# Minibinder variants against an IclR family transcriptional regulator

The target was an IclR family transcriptional regulator from Pseudomonadota.

Target sequence: MKNPSETDVKSARRVVQIFQLFAELRQPVPLSLVSKRLELPKSSCLALLKTLEANGYLYRLNDGKDYYPTRRIFNEARIITENDPLLSSMGPLLHGLRVATGETVYLAKREGHLSHYVEVVESDQPLRYAASVGEKRQLHIGAAGQCLLAAMPDDERDALIDELELTKFSAHTITSAAKLKKTLAEGQARGWYLSVGGYQSGVASIGGYVWINGEPYAIVVAGPTERIVDNEQSIGRAVAALCKKVTQQR

Starting binder: SRRRRFRLLVLYLRLFIALNGVESDIEDDDEFVAFVDRQAAADPELKRKLDAYRAAFNREMDALDDDD

Co-folded model of the target and the binder:
């Protein structure tokens, strides 16, 4: 499917572009600016804006000259996110891994050059790795990034690694592409991915990756370095077992 | 439901035996649960850990049922 013009519905694409424009500008937008930015006649843009307004997705202000999204798009996005089948099926599994290991467990997905925390089940121990859904991390500083890179085809992975800015966060951060590639090979051979101090010297993580509906995710256990390292084999086995079962059941 | 709870229990038990280094190729869920019980019966420390783990599972499942 490399011919988007044959599978692309222009009016649907334009609606997507209009919402992207509102997100970019963060202010009410007049017809003339929509017309300019989408490079479309004003009559075409007006038809789109009026359709969105009639369906309750936009409202007008500034004497009817400007348009802005209503809360409808936000409420619908919230409901969609709250009912994500991934979250409903993965939460108990991540919680099971947290109970088994005693450490913080999270699910991450790659968004460009960053890992993005999709779900977090925090350890109940006082000393723990603390993280929140929505946090982002560089791909070279932890087990999540290693997993997400490892899930990529070799050529794409190596090309992406060569583009990454391997910023130093600690004395233990991997700061060369060659070292990162070698670390990924070691993790593949071992059956899980280990990071010790790459983000912060007192934190270590162990992860594995899964494919859910054609998308790769990292399942990661993170905590104080000593607890993670002292228990690497048992944590690694548990992560690998979970990843195997998720893959087989999907 | 009762079927969903059983499937979750089996997954928790697969994590448990992996954590404790117990190997298994058993794919059938009922046979697997029986296997875990036999392993625990033969190993008092594994039994203690399993009992604690089952208790944690039951507390989580009961909390979910109360929220329904």
């Amino acid at each position: 499917m490399k011919n988007p013009s044959e599978t692309d519905v222009k009016s649907a694409r334009r609606v997507v572009q209009i919402f992207q424009l509102f997100a970019e500008l963060r202010q009410p937008v007049p017809l003339s600016l929509v017309s300019k930015r989408l490079e479309l006649p004003k009559s075409s843009c007006l038809a789109l804006l009026k359709t969105l307004e009639a369906n309750g997705y936009l409202y007008r202000l500034n004497d009817g000259k400007d348009y802005y999204p209503t809360r409808r798009i936000f409420n619908e996005a919230r409901i969609i996110t709250e009912n994500d089948p991934l979250l409903s099926s993965m939460g108990p599994l991540l919680h099971g891994l947290r109970v088994a290991t005693g450490e913080t467990v999270y699910l991450a997905k790659r968004e460009g050059h960053l890992s993005h925390y999709v779900e977090v089940v925090e350890s109940d121990q006082p000393l723990r790795y603390a993280a929140s859904v929505g946090e982002k991390r560089q791909l070279h500083i932890g087990a999540a990034g290693q997993c997400l890179l490892a899930a990529m085809p070799d050529d794409e992975r190596d090309a992406l690694i060569d583009e990454l800015e391997l910023t130093k966060f600690s004395a233990h951060t991997i700061t060369s592409a060659a070292k990162l590639k070698k670390t990924l090979a070691e993790g593949q051979a071992r059956g899980w991915y280990l990071s010790v101090g790459g983000y912060q010297s007192g934190v270590a993580s162990i992860g594995g990756y899964v494919w859910i509906n054609g998308e790769p995710y990292a399942i990661v256990v993170a905590g104080p370095t000593e607890r993670i390292v002292d228990n690497e084999q048992s944590i690694g086995r548990a992560v690998a077992a979970l990843c195997k079962k998720v893959t087989q059941q999907r | 439901s009762r079927r969903r709870r059983f499937r979750l229990l089996v997954l928790y038990l697969r994590l448990f035996i992996a954590l404790n280094g117990v190997e298994s190729d058993i794919e059938d869920d009922d046979e697997f649960v029986a296997f875990v019980d036999r392993q625990a019966a033969a190993d008092p420390e594994l039994k203690r850990k399993l009992d604690a783990y089952r208790a944690a599972f039951n507390r989580e499942m009961d909390a979910l049922d109360d929220d329904d």

All structures were modelled, and every effect on binding was predicted from those models rather than measured.

## 1. Leu15Lys + Leu19Val

Leu15Lys + Leu19Val gave a large predicted loss against the starting design. On the binder's first helix, Leu15 had rested against target Gly96 and Leu242, and Leu19 against target Ala100, Ser234 and Ala238. The mutant could not be placed reliably. Burying a charged lysine in a largely nonpolar patch was a plausible cause, though the valine may have contributed.

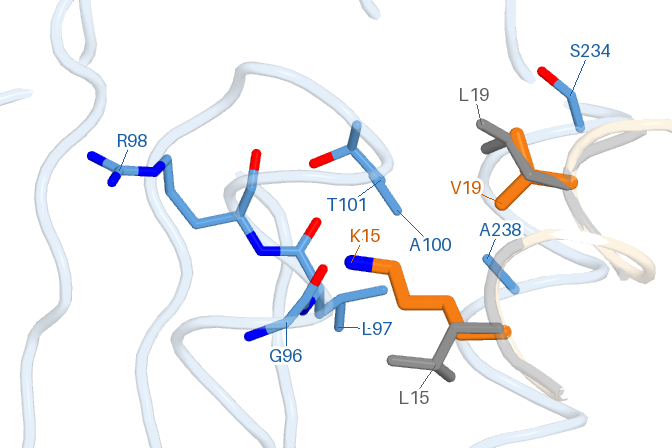
Leu15Lys + Leu19Val overlaid on the earlier pose, with old side chains gray, new ones orange and target residues, including Gly96, Ala100 and Ala238, blue. Here and below, any dashes link polar atoms that lie close in one sampled model; the description keeps to bonds found in a majority of the models.

## 2. Arg4Tyr + Leu19Arg

Arg4Tyr + Leu19Arg ranked far worse than the start. Binder Arg4 had only grazed target Pro92, while Leu19 had made a backbone hydrogen bond to target Arg237. No dependable complex emerged, perhaps because the new arginine brought bulk and like charge near Arg237.

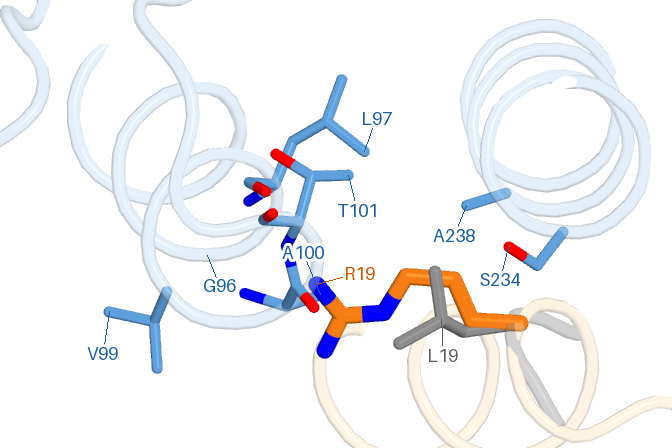
Leu19Arg overlaid on the earlier pose beside target Ala100, Ser234 and Ala238.

## 3. Leu19Ala + Glu60Leu

The Leu19Ala + Glu60Leu mutant was a poorer predicted binder. It shortened the binder side chain lying on target Ala100 and Ala238 and removed the third-helix carboxylate that had hydrogen-bonded to target His95. Its placement was uncertain, and neither edit could be blamed alone.

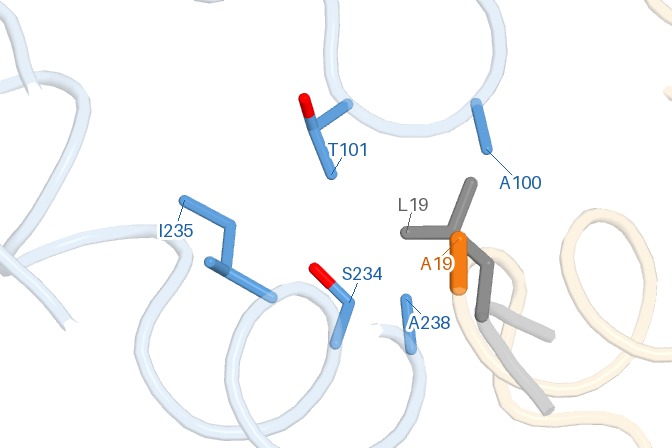
Leu19Ala with target Ala100, Ser234 and Ala238.

## 4. Arg14Phe + Gly21Leu

Arg14Phe + Gly21Leu was predicted to diminish binding sharply. Binder Arg14 had lain against the like-charged target Lys245, and Gly21, in a binder loop, had brushed target Arg237. Although the charge conflict was gone, the model found no convincing arrangement. The loop may have needed glycine's backbone freedom.

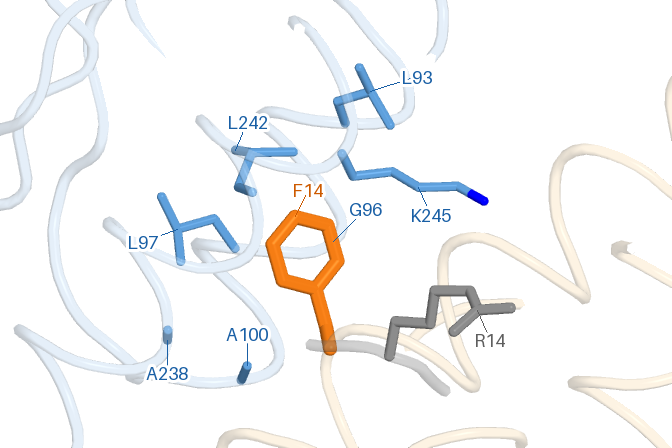
Arg14Phe with target Leu93, Leu242 and Lys245.

## 5. Arg4Gln + Ala18Asp

A large predicted loss followed Arg4Gln + Ala18Asp. Binder Arg4 had been peripheral, whereas Ala18 had sat against target Arg237 and hydrogen-bonded to it through the backbone. Aspartate can pair with arginine, but no trustworthy pose supported that here. The spot may have been too tight for a charged group.

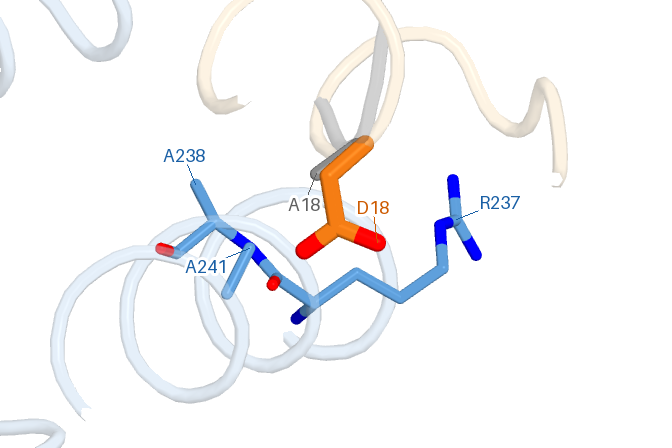
Ala18Asp superimposed on the earlier pose near target Arg237, Ala238 and Ala241.

## 6. Arg14Val + Gly21Tyr

Arg14Val + Gly21Tyr ranked far worse, leaving the start as the best design so far. What became of the contacts with target Lys245 and Arg237 was unresolved. As in mutant 4, a hydrophobic residue at binder position 14 came with a bulky replacement for Gly21, so their effects could not be separated.

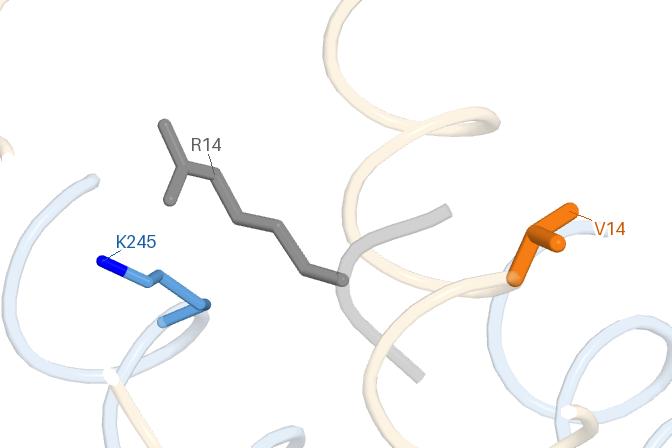
Arg14Val superimposed on the earlier pose beside target Lys245.

## 7. Leu11Ile + Leu15Ile

Leu11Ile + Leu15Ile gave a large predicted gain and became the best design so far. Binder Ile11 kept the contacts with target Leu93 and Lys245 and added Gln249. Binder Ile15 stayed on target Leu242 but exchanged Gly96 for Leu97. Elsewhere, binder Asp29 formed a salt bridge with target Lys245, while Glu60 lost its hydrogen bond to target His95. Isoleucine has leucine's size but branches nearer the backbone, so the pair probably improved the fit through shape.

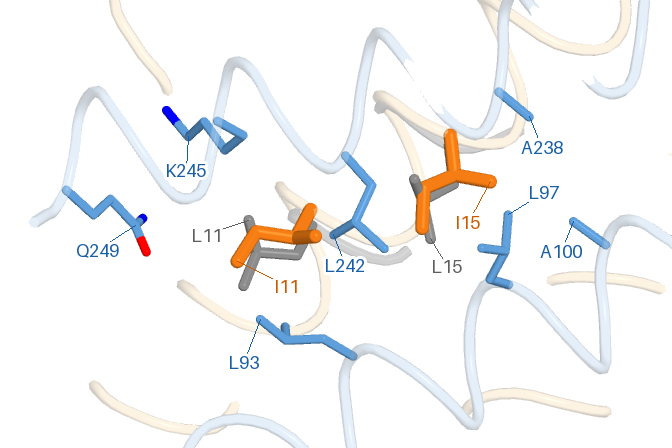
Leu11Ile + Leu15Ile among target Leu93, Leu97, Leu242, Lys245 and Gln249.

## 8. Ile11Ser + Glu27Met

Ile11Ser + Glu27Met made a far poorer predicted binder than mutant 7. Binder Ile11 had covered target Leu93, Lys245 and Gln249, whereas Glu27, in a binder loop, had no lasting partner. The new placement was unreliable, but trading a central hydrophobic side chain for a small polar one seemed the likelier cause.

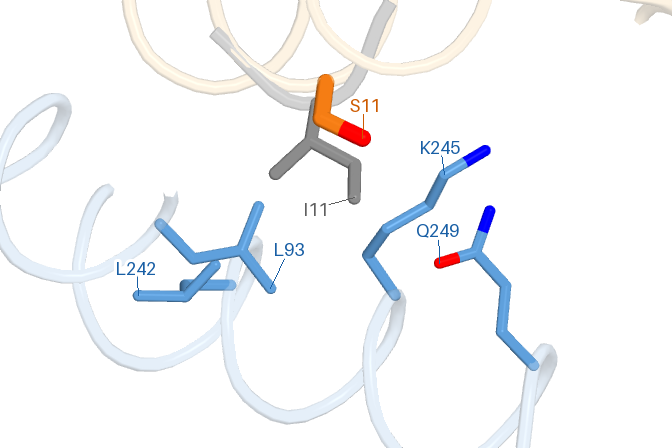
Ile11Ser with target Leu93, Lys245 and Gln249.

## 9. Asn20Glu + Tyr53Leu

Asn20Glu + Tyr53Leu was predicted to diminish binding greatly. Tyr53, on the binder's third helix, had hydrogen-bonded to the backbone of target Gly96 and lain across Val99 and Ala100. Leucine, shorter and without a hydroxyl, merely skimmed Val99. Binder position 20 stayed marginal to target Arg237. Binder Leu19 picked up target Thr101, but Leu64 left target Pro92.

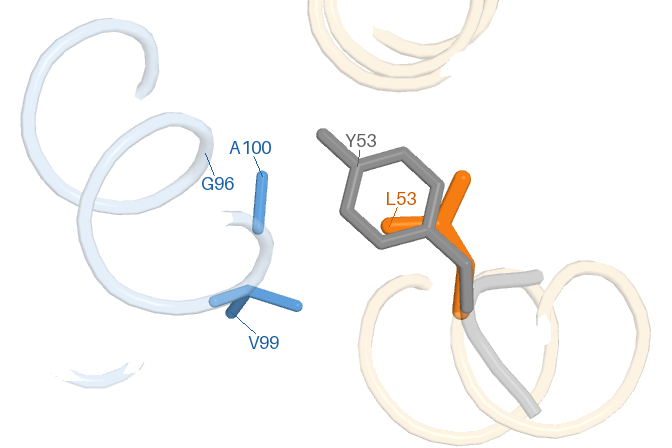
Tyr53Leu with target Gly96, Val99 and Ala100.

## 10. Tyr12Gln + Glu27Ser

Tyr12Gln + Glu27Ser ranked worse than mutant 7. Binder Tyr12 had covered target Pro92 and Gly96 and hydrogen-bonded to their backbones. Glutamine held no stable contact, and binder position 27 remained unengaged. Binder Phe57, Glu60 and Met61 gained contacts with target Gly96, His95 and Pro92, respectively, while binder Leu64 lost Pro92. These shifts apparently did not make up for the missing ring.

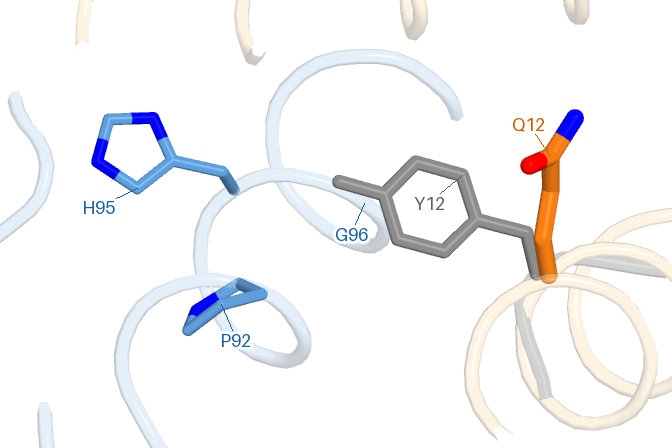
Tyr12Gln with target Pro92, His95 and Gly96.

## 11. Arg4Ala + Tyr53Leu

For Arg4Ala + Tyr53Leu, the predicted loss was large. Binder Ala4 gave up faint contacts with target Ser88 and Pro92. Leu53 again lost the hydrogen bond and most of the tyrosine's packing, and binder Leu64 again left Pro92. The resemblance to mutant 9, despite a different companion edit, pointed to Tyr53Leu as the main cause.

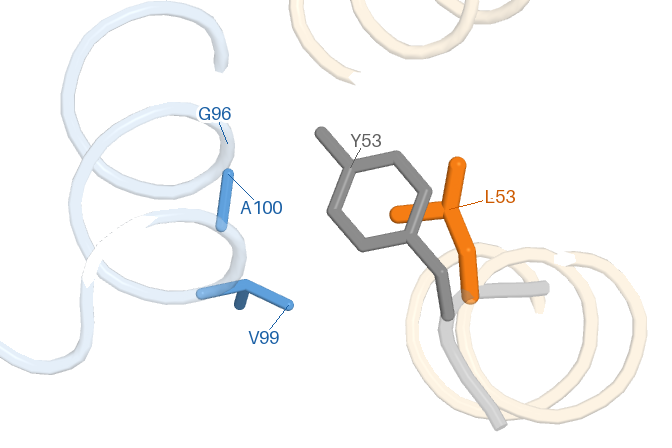
Tyr53Leu beside target Gly96, Val99 and Ala100.

## 12. Leu19Ala + Glu60Ile

Leu19Ala + Glu60Ile was predicted to boost binding over mutant 7, and both edits were carried forward. Binder Ala19 shed the leucine's packing, and its backbone hydrogen-bonded to target Ser234 instead of Arg237. Binder Ile60 settled against target His95, which glutamate had by then hardly reached, so added nonpolar contact may have helped. Leu19Ala had also appeared in mutant 3, which ranked worse. The difference could have come from isoleucine versus leucine at position 60, or from the isoleucines now at 11 and 15.

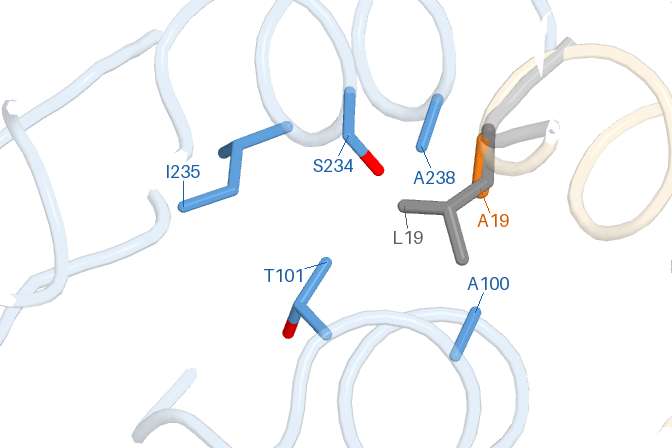
Leu19Ala beside target Ala100, Ser234 and Ala238.

## 13. Arg7Ser + Ala56Phe

Arg7Ser + Ala56Phe produced a poorer predicted binder than mutant 12. Binder position 7 only grazed target Gln249 before and after. Binder Phe56 kept alanine's contact with target Val99 and added His95, but binder Tyr12 lost a hydrogen bond to that histidine. The added ring may have disturbed its neighbours more than it contributed.

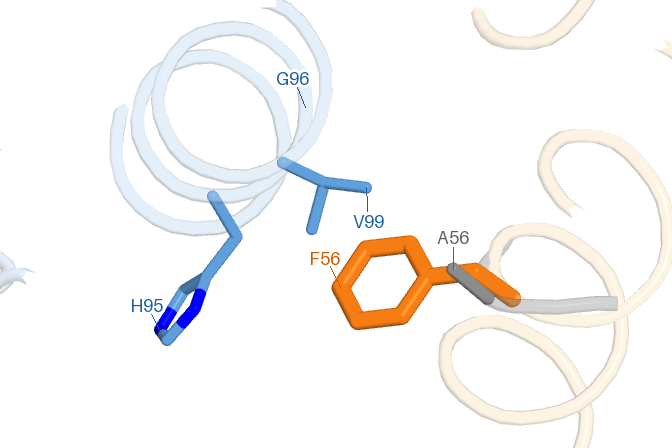
Ala56Phe with target His95, Gly96 and Val99.

## 14. Ile15Tyr + Ala19Ser

With Ile15Tyr + Ala19Ser, the design ranked far worse. Binder Ile15 had nestled against target Leu97 and Leu242, and Ala19 had bonded through its backbone to target Ser234. The mutant had no well-defined binding mode. Tyrosine was probably too large for the site, although a cost from serine could not be excluded.

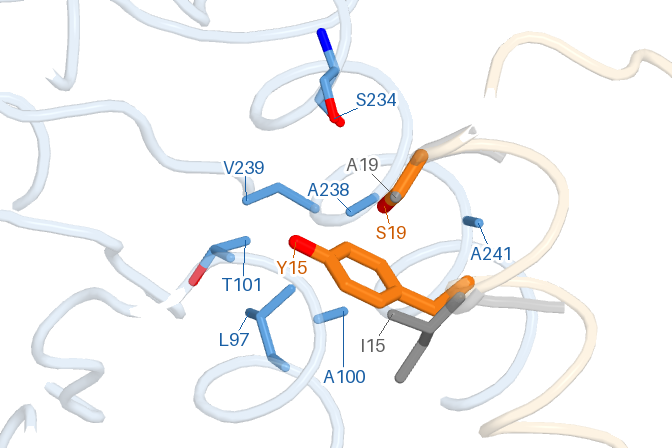
Ile15Tyr + Ala19Ser overlaid on the earlier pose near target Leu97, Ser234 and Ala238.

## 15. Tyr53His + Ile60Ser

Tyr53His + Ile60Ser brought a large predicted loss. Binder His53 still lay on target Val99 and Ala100 but lacked the hydrogen bond to Gly96, and Ser60 touched target Pro92 as well as His95. Binder Tyr12 also lost its bonds to the backbones of target Pro92 and Gly96. Histidine's shorter reach may have unsettled this polar network.

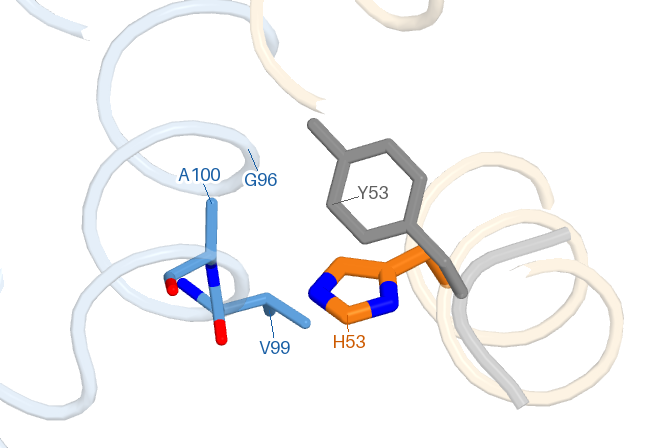
Tyr53His with target Gly96, Val99 and Ala100.

## 16. Tyr12Trp + Arg14Glu

Tyr12Trp + Arg14Glu yielded a better predicted binder than mutant 12, and both edits were kept. Binder Trp12 retained the hydrogen bond to the backbone of target Pro92, gave up those to Gly96 and His95, and spread over His95, Gly96 and Val99. Binder Glu14 stayed against target Lys245 without arginine's like charge. Binder Leu8 and Ile15 gained packing with target Pro92 and Ala238, respectively, and Ala19 gained a backbone hydrogen bond to target Arg237. The broader ring, the charge reversal or both could have been responsible.

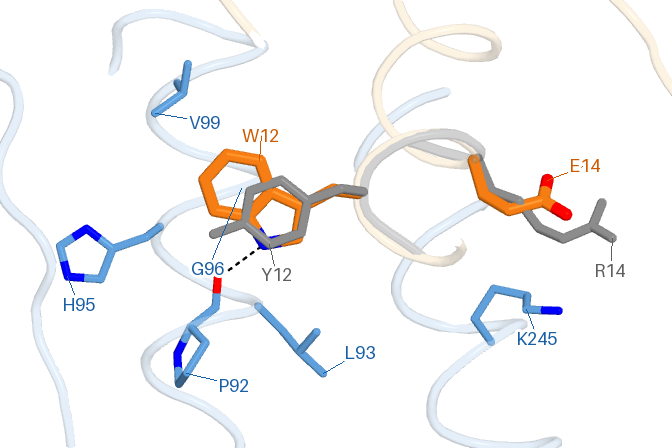
Tyr12Trp + Arg14Glu with target Pro92, His95, Gly96, Val99 and Lys245.

## The final design and what the predictions favored

Mutant 16 was the best overall and ranked far better than the start. It carried Leu11Ile + Tyr12Trp + Arg14Glu + Leu15Ile + Leu19Ala + Glu60Ile, and its interface was predicted with confidence.

Final binder: SRRRRFRLLVIWLEIFIAANGVESDIEDDDEFVAFVDRQAAADPELKRKLDAYRAAFNRIMDALDDDD

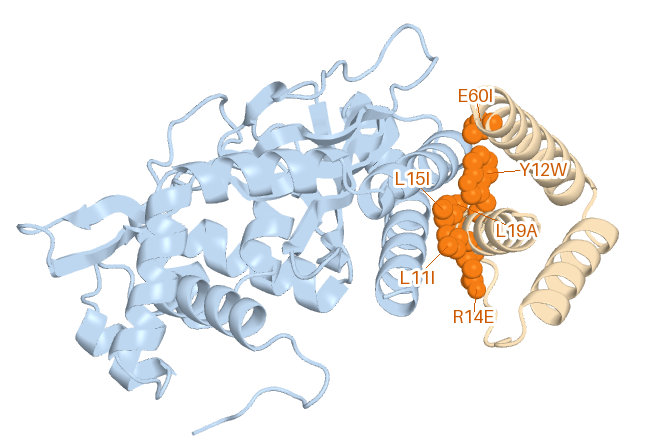
The final complex, with the target pale blue, the binder pale orange and side chains that differ from the start as orange spheres.

The predictions favored a first helix with branched hydrophobic side chains, Leu8, Ile11 and Ile15, against the target's Leu93, Leu97 and Leu242 patch. They also favored aromatics able to hydrogen-bond to the target backbone: binder Trp12 to Pro92 and binder Tyr53 to Gly96. Around this core, the preferred binder had small alanines at 18, 19 and 56, glutamate at 14 beside target Lys245, and nonpolar Ile60, Met61 and Leu64 over target His95 and Pro92.

Because edits came in pairs, the features to avoid were inferred. The predictions disfavored mutants with charge or a large ring at binder position 15, a small polar residue at 11, loss of the ring at 12, a shorter substitute for Tyr53, charge at 18 or 19, or bulk at 21 or 56.